Engineer: How does an antibody grip a surface where aromatic rings lie beside acidic and polar loops? The rings invite nonpolar contact, while a carboxylate is costly to bury without a partner. The target is a DUF4430 domain-containing protein from a Hadesarchaea archaeon.

Target sequence: MIVAIAAAAAYQLGYTFGATEQIAGSVSICIIDIGTEENTVLKDENVKISEKTSVFKMLQRIADVEYQEYPGVGVYVTSIDNKAATESKWWIYQVNGVYPNVAADKYIVTDGDNIVWKYTSEWPTF

Starting antibody Fv: VH: QVQLVQSGAEVKKPGSSVKVSCKASGYNFAKYYLNWVRQAPGQGLEWMGRVLAYYGITDYAEKFKKRVTITADKSTSTAYMELSSLRSEDTAVYYCARLFDVKTGKGYWGQGTLVTVSS VL: EIVLTQSPDFQSVTPKEKVTITCSANSAVDEMYWYQQKPDQSPKLWVHGTSNLVSGVPSRFSGSGSGTDFTLTINSLEAEDAATYYCHHDRIPTATFGGGTKVEIK

In silico complex, binder last:
């Protein structure tokens, strides 16, 4: 009974508190194969967000994603739509033109973020 | 000119451990995978694992997973491979390598480190 | 882990004849690499990206294949081609080598 009442009260207050944790908006996600002469856009989506979520979870909403979990690091994306990472070509992501120093599951998106996943043979320079 | 220079040959007793070093120069060490490959006398190549120091991640071959530890020190551009619980069948030449560099179209190998395990 | 199975383990071949080496993966890979190794030497990358010869590799070599089945071919065997050849894949998270194919001059 006390747990049920506390849950109901938290649900009511969640309308005011949950608003600070709810994210209403959208992000753009572009998936690009980086070529030597030209780049190929594989997907380009606008995706609505309604709750706190990561770059990784947003990718999973629009693509078939394989990944490895590395303790202390996070998720390393190893395949997007059957395009697999190797030592010579791999997946990296940008948010708003910047390469984050965190794994995709650690990056929390905000309204208006522009996310680009690149299948590339070159590391970005900092 | 990419170079991979390994530590010298070692003679070890069964049950001990060996730690082989690989010092890299001529490229951004942390940003590319460095592999460990061994070859026992008269035998084929065996991939043991690799490290990508930039993210601090390692991958291991299933055969070696429980006995091998691969590490990297970004400040010295040096990778290490430690193999524990040595047995006579671990006698081999151990290589560090960048197996393929897409920019140059080449692979780069260390000179190899002979580890002999005998009683 | 992706296991690579090379066939045959060993070939003794008359000079000028064709050598065919196969590499089968137990799961699809995007591309195959081939290494040549002569006795008492470190391996040398010979083919990358399934079919791209490393600079200096003679044009009598060719690589082909896709999915799970890959081939290295020597169209007309020369004495200097006697070596052991290994296939290799680098698909994350692990890499492996095939068991090797020793090619000898008959």
């Amino acid at each position: 009974m006390i747990v049920a009442i506390a849950a109901a009260a938290a649900y009511q207050l969640g309308y005011t508190f949950g608003a600070t944790e709810q994210i209403a908006g959208s992000v753009s996600i572009c998936i690009i194969d980086i070529g030597t002469e030209e780049n190929t856009v594989l997907k380009d989506e606008n995706v609505k967000i309604s709750e706190k979520t990561s770059v990784f979870k947003m990718l999973q909403r629009i693509a078939d994603v394989e990944y490895q979990e590395y303790p202390g690091v996070g998720v390393y994306v190893t395949s997007i739509d059957n395009k697999a990472a190797t030592e010579s070509k791999w997946w990296i992501y940008q948010v708003n033109g910047v390469y984050p120093n965190v794994a995709a599951d650690k990056y929390i998106v905000t309204d208006g973020d522009n996310i680009v996943w690149k299948y590339t043979s070159e590391w970005p320079t900092f | 000119q990419v170079q991979l220079v390994q530590s010298g040959a070692e003679v070890k007793k069964p049950g001990s451990s060996v730690k082989v070093s690989c010092k890299a120069s001529g490229y951004n060490f942390a940003k590319y995978y460095l592999n460990w490959v061994r070859q026992a006398p008269g035998q084929g190549l065996e991939w043991m694992g690799r490290v990508l120091a930039y993210y601090g991640i390692t991958d291991y071959a299933e055969k070696f997973k429980k006995r091998v530890t691969i590490t990297a020190d970004k400040s010295t551009s040096t990778a290490y491979m430690e193999l524990s619980s040595l047995r006579s069948e671990d006698t081999a030449v151990y290589y560090c390598a960048r197996l393929f560099d897409v920019k140059t179209g080449k692979g780069y190998w260390g000179q190899g480190t002979l580890v002999t395990v005998s009683s | 882990e992706i296991v690579l199975t090379q066939s045959p383990d060993f070939q003794s071949v008359t000079p000028k004849e064709k050598v065919t080496i196969t590499c089968s993966a137990n799961s699809a890979v995007d591309e195959m690499y081939w290494y040549q190794q002569k006795p008492d030497q470190s391996p040398k990358l010979w083919v990358h990206g399934t079919s791209n010869l490393v600079s200096g590799v003679p044009s009598r070599f060719s690589g082909s294949g896709s999915g799970t089945d890959f081939t290295l071919t020597i169209n007309s065997l020369e004495a200097e081609d006697a070596a052991t050849y290994y296939c290799h894949h680098d698909r994350i998270p692990t890499a492996t080598f095939g068991g090797g194919t020793k090619v000898e001059i008959k």

Analyst: All structures and binding effects here are computed predictions, not laboratory measurements. Numbering is sequential along each chain. Antibody residues are marked heavy or light, and the rest belong to the target.

Engineer: Heavy Ile57 rests against target Tyr70 and Val73. Does changing isoleucine 57 to threonine improve or worsen binding?

Analyst: It greatly worsens predicted binding, and no reliable pose emerges. Threonine is smaller and more polar, so it probably covers this hydrophobic patch poorly.

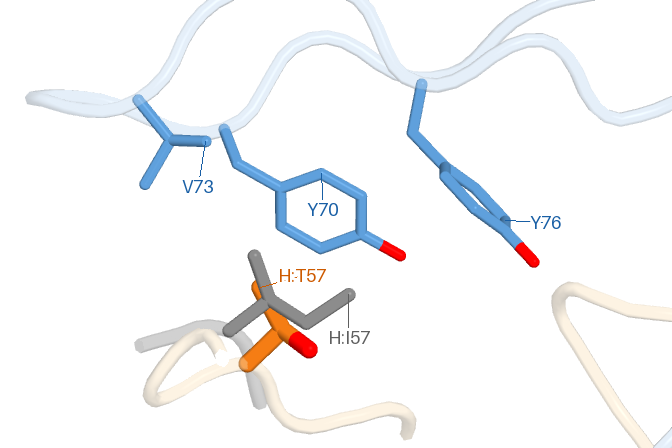
Heavy isoleucine 57 to threonine beside target Tyr70, Val73 and Tyr76, with the old side chain gray, the new one orange and target residues blue. These views use one predicted model apiece and draw its polar contacts as dashes; only those that persist from model to model count as bonds in the text.

Engineer: Take heavy tyrosine 55 to valine, light aspartate 90 to tyrosine and light arginine 91 to tyrosine. The originals touch target Tyr76 and Trp123, Thr86 and Glu87, and Ala84, respectively. Is binding up, down or flat?

Analyst: Far down, in the prediction. The complex is too uncertain to read, so no single substitution takes the blame. The starting design stays.

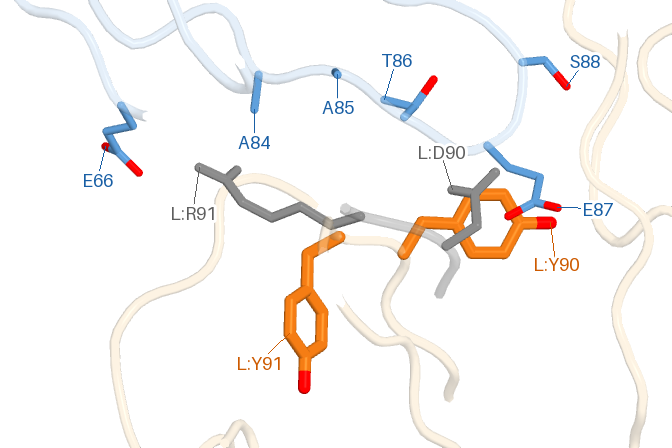
Light aspartate 90 to tyrosine and arginine 91 to tyrosine near target Ala84, Thr86 and Glu87.

Engineer: Heavy Tyr33 touches target Glu87, heavy Leu52 touches Trp123, and heavy Tyr54 touches Trp123 and Phe126. Does changing tyrosine 33 to proline, leucine 52 to methionine and tyrosine 54 to phenylalanine compromise recognition?

Analyst: No, predicted recognition is about the same, and the mutant is not kept. Proline still meets Glu87 and phenylalanine Trp123, while methionine has no stable partner. Heavy Arg50 loses its salt bridge to Glu87, perhaps offset by a new one from heavy Lys103 to target Glu122.

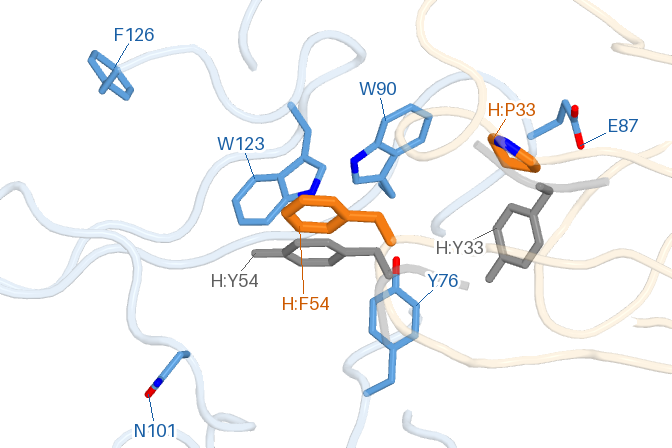
Heavy tyrosine 54 to phenylalanine and tyrosine 33 to proline with target Glu87, Trp123 and Phe126.

Engineer: Heavy Leu99 only grazes target Glu87. Does leucine 99 to phenylalanine improve or worsen binding?

Analyst: It improves predicted binding, making this the best design so far. The ring also just brushes Glu87, so the contacts do not explain the gain.

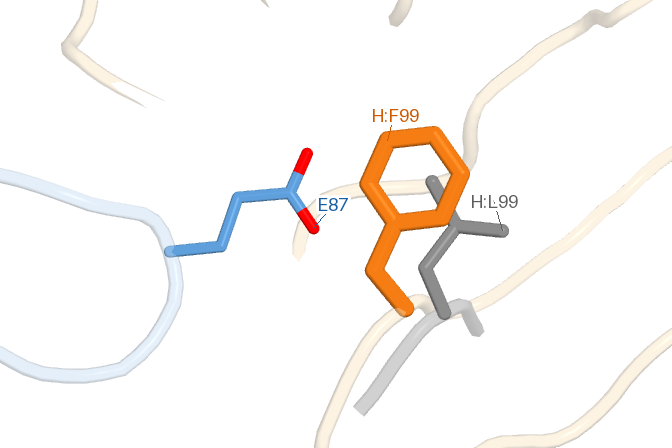
Heavy leucine 99 to phenylalanine beside target Glu87.

Engineer: Now take heavy tyrosine 33, heavy isoleucine 57 and light isoleucine 92, each to phenylalanine. The first touches target Glu87, the second Tyr70 and Val73, and the third Tyr76, Ala85 and Thr86. Up, down or flat?

Analyst: Sharply down, as modelled. The rings keep most of those partners, and light Phe92 adds target Met1, Gln68 and Thr78, but heavy Lys31 loses its backbone hydrogen bond to Trp123. The added bulk may shift the fit.

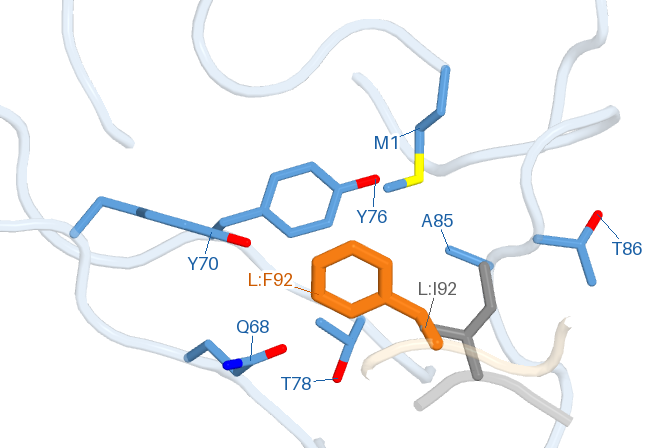
Light isoleucine 92 to phenylalanine among target Met1, Gln68, Tyr76, Thr78 and Ala85.

Engineer: Heavy Lys31 holds target Trp123, heavy Tyr33 touches Glu87, and heavy Lys103 touches Glu122. Does changing lysine 31 to asparagine, tyrosine 33 to phenylalanine and lysine 103 to arginine compromise recognition?

Analyst: No, predicted recognition improves, and all three carry forward. Asparagine keeps the Trp123 contacts, while phenylalanine only skims Tyr76 and arginine Glu122. Target Glu87 loses its polar bonds to heavy Asn35 and Arg50. However, heavy Leu52 reaches Tyr76, and heavy Tyr54 meets target Asn101 and hydrogen-bonds to the Tyr99 backbone. That rearrangement may explain the group's gain.

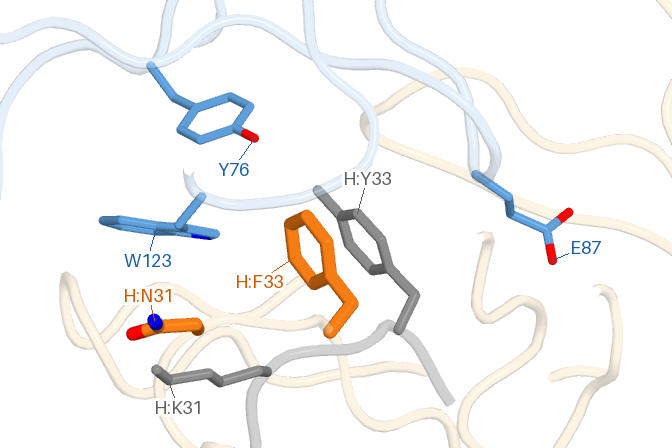
Heavy lysine 31 to asparagine and tyrosine 33 to phenylalanine with target Tyr76, Glu87 and Trp123.

Engineer: Heavy Ile57 covers target Tyr70, Val73 and Tyr76, heavy Thr58 grazes Tyr70, and heavy Asp59 hydrogen-bonds to it. Do isoleucine 57 to glutamate, threonine 58 to serine and aspartate 59 to asparagine together improve or worsen binding?

Analyst: They are predicted to worsen it greatly, leaving no dependable pose. A charge on the hydrophobic patch is a plausible cause, though it is not isolated.

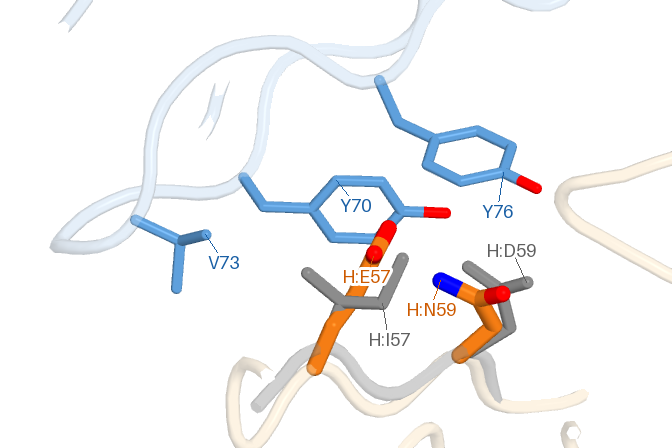
Heavy isoleucine 57 to glutamate and aspartate 59 to asparagine, overlaid on the earlier pose beside target Tyr70, Val73 and Tyr76.

Engineer: At that same patch, is binding up, down or flat after heavy isoleucine 57 to methionine alone?

Analyst: Down, by prediction. Methionine touches the same residues, but heavy Leu52 leaves target Tyr76 and heavy Tyr55 leaves target Asn101 and Val102. Isoleucine's branched shape seems to matter along with its hydrophobicity.

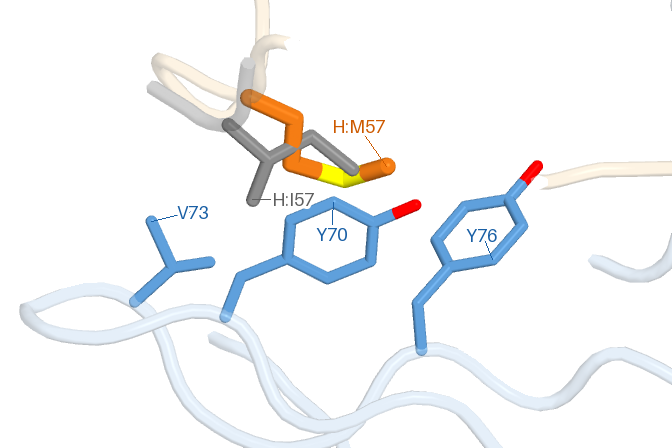
Heavy isoleucine 57 to methionine against target Tyr70, Val73 and Tyr76.

Engineer: Heavy Phe99 now lies against target Glu87. Does reverting phenylalanine 99 to leucine compromise recognition?

Analyst: No, modelled recognition is essentially unaffected, and phenylalanine stays. Leucine touches Glu87 and adds a backbone hydrogen bond to it. The ring's earlier advantage apparently depends on its surroundings.

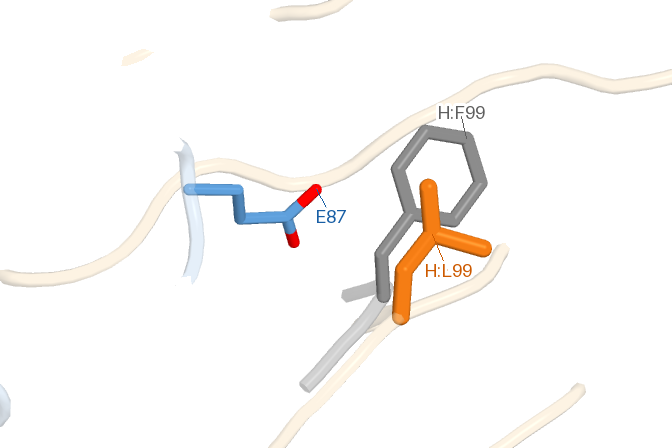
Heavy phenylalanine 99 to leucine beside target Glu87.

Engineer: Heavy Tyr54 hydrogen-bonds to the target backbone at Tyr99 and Pro100 and contacts Asn101 and Trp123. Light Asp90 sits by the like-charged Glu87. Do tyrosine 54 to lysine and aspartate 90 to asparagine improve or worsen binding?

Analyst: They worsen computed binding. Asparagine removes the repulsion and forms a backbone hydrogen bond with Glu87, but lysine retains only Trp123. Losing the tyrosine's ring and hydroxyl probably outweighs any relief.

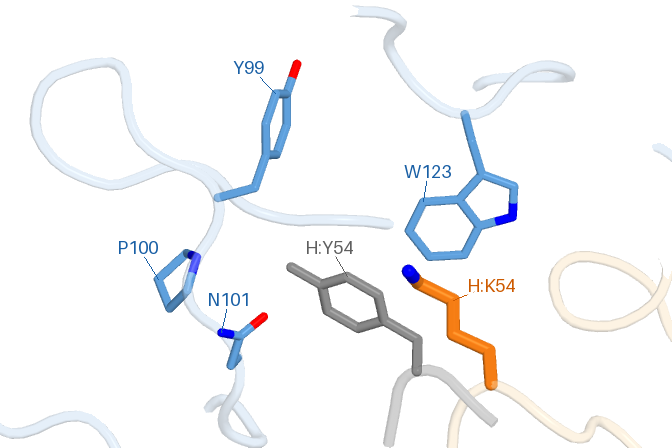
Heavy tyrosine 54 to lysine with target Tyr99, Pro100, Asn101 and Trp123.

Engineer: Heavy Tyr55 touches target Tyr76, Asn101 and Val102, heavy Ile57 covers the Tyr70 patch, and heavy Val102 meets target Ser121. Up, down or flat after tyrosine 55 to valine, isoleucine 57 to asparagine and heavy valine 102 to aspartate?

Analyst: Predicted binding is far down, with no trustworthy placement. This fits a need for nonpolar cover at heavy 57, though the other substitutions may contribute.

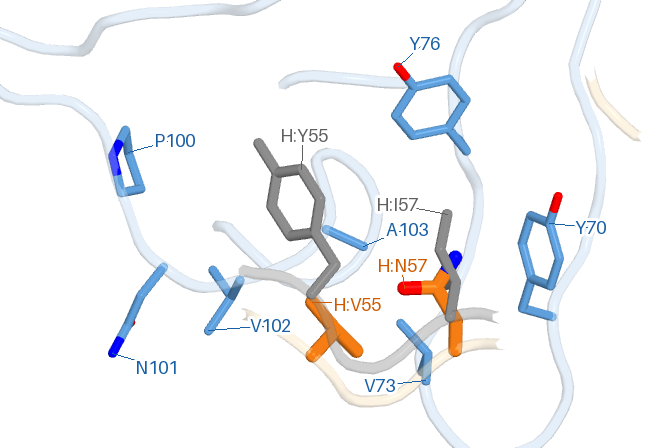
Heavy tyrosine 55 to valine and isoleucine 57 to asparagine, overlaid on the earlier pose near target Tyr70, Val73, Tyr76 and Asn101.

Engineer: Heavy Phe100 touches target Glu87 and Ser88, heavy Val102 touches Ser121, and light Arg91 forms a salt bridge with Glu66. Does changing phenylalanine 100 to glycine, valine 102 to isoleucine and arginine 91 to glycine compromise recognition?

Analyst: No, it is predicted to stay about level, so the best design so far stands. Heavy Gly100 hydrogen-bonds to Ser88 through its backbone, heavy Ile102 leans on Ser88, and light Gly91 has no lasting contact. The lost ring and salt bridge appear replaceable.

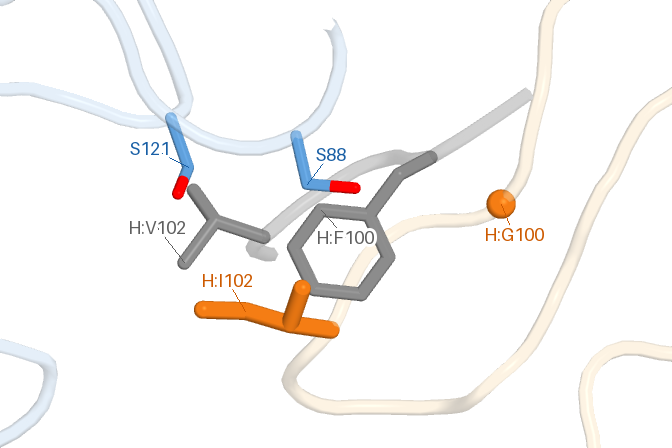
Heavy valine 102 to isoleucine and phenylalanine 100 to glycine near target Ser88 and Ser121, with the old binder overlaid on the new pose.

Engineer: Light Asp90 faces target Glu87, and light Arg91 pairs with Glu66. Do aspartate 90 to serine and arginine 91 to lysine improve or worsen binding?

Analyst: They improve predicted binding, and both are kept. Serine touches Glu87, lysine finds no steady partner, and heavy Tyr32 gains target Glu122. Relief of charge repulsion is a likely reason, though unisolated, and the mutants with tyrosine or asparagine there show that neutrality is no guarantee.

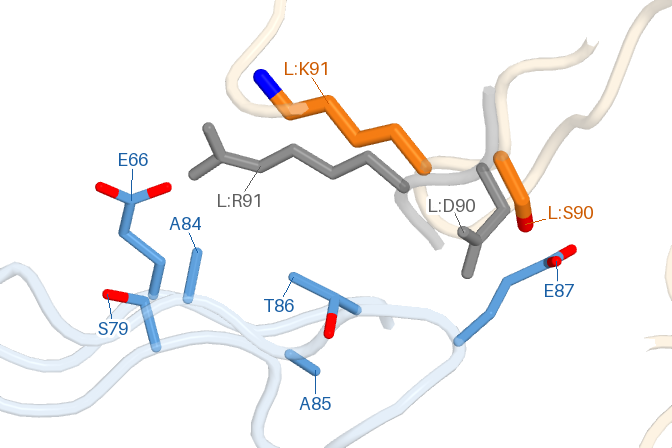
Light aspartate 90 to serine and arginine 91 to lysine near target Glu66 and Glu87.

Engineer: Heavy Asp59 lies against target Tyr70 and hydrogen-bonds to it. Up, down or flat after aspartate 59 to glycine?

Analyst: Steeply down, as computed. Glycine loses hold of Tyr70, and a new backbone hydrogen bond from heavy Thr58 apparently cannot compensate. Heavy Tyr32 also leaves target Glu122 and Trp123, suggesting a wider shift.

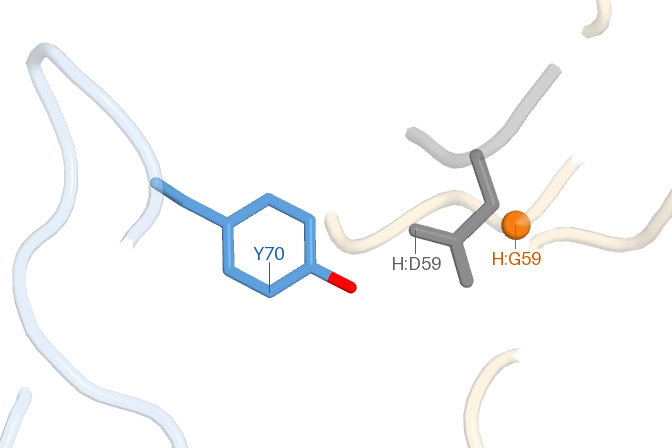
Heavy aspartate 59 to glycine beside target Tyr70.

Engineer: Heavy Asn31 holds target Trp123, and heavy Tyr54 spans Trp123 and the loop from Tyr99 to Asn101. Does changing asparagine 31 to glycine and tyrosine 54 to leucine compromise recognition?

Analyst: Yes, predicted recognition is severely compromised. Glycine keeps only the backbone hydrogen bond, while leucine touches Trp123 and Phe126 but abandons the loop. Either loss could matter.

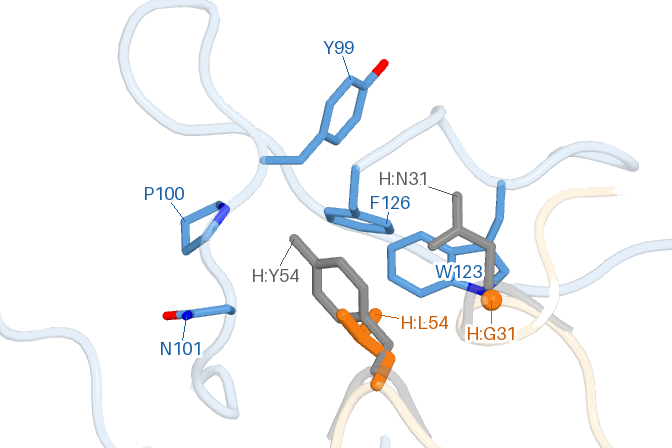
Heavy tyrosine 54 to leucine and asparagine 31 to glycine with target Tyr99, Pro100, Asn101, Trp123 and Phe126.

Engineer: Which design is best overall?

Analyst: The one with heavy Asn31, Phe33, Phe99 and Arg103 plus light Ser90 and Lys91. It is predicted to bind far better than the start, with a confidently modelled interface.

Final sequence: VH: QVQLVQSGAEVKKPGSSVKVSCKASGYNFANYFLNWVRQAPGQGLEWMGRVLAYYGITDYAEKFKKRVTITADKSTSTAYMELSSLRSEDTAVYYCARFFDVRTGKGYWGQGTLVTVSS VL: EIVLTQSPDFQSVTPKEKVTITCSANSAVDEMYWYQQKPDQSPKLWVHGTSNLVSGVPSRFSGSGSGTDFTLTINSLEAEDAATYYCHHSKIPTATFGGGTKVEIK

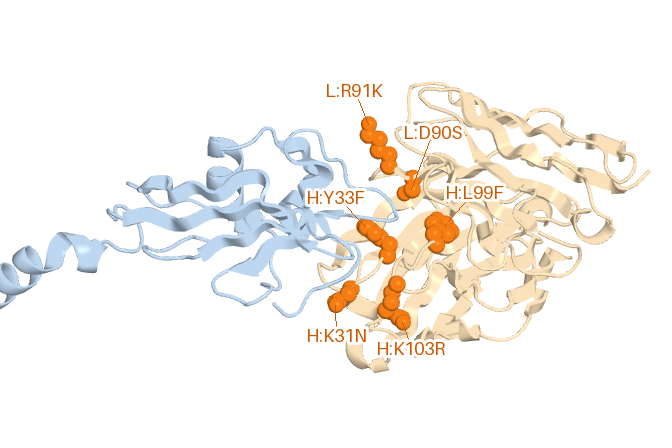
The final complex, with the target pale blue, the binder pale orange and side chains that differ from the start as orange spheres.

Engineer: What does this target want from a binder?

Analyst: The predictions favor a branched hydrophobic isoleucine at heavy 57 over target Tyr70, Val73 and Tyr76, and a hydrogen-bonding aspartate at heavy 59 beside Tyr70. Single substitutions support both.

Grouped substitutions suggest keeping tyrosine at heavy 54, with its ring on Trp123 and a hydroxyl available for the target backbone, and tyrosine at heavy 55 against Tyr76. They also favor a side chain at heavy 31 that reaches Trp123, and a small neutral residue at light 90 beside Glu87. Heavy 99, heavy 100 and light 91 look more tolerant.

The predictions disfavor polar or reshaped side chains at heavy 57, glycine at heavy 59, nonaromatic residues at heavy 54, and bulky rings added together at heavy 57 and light 92.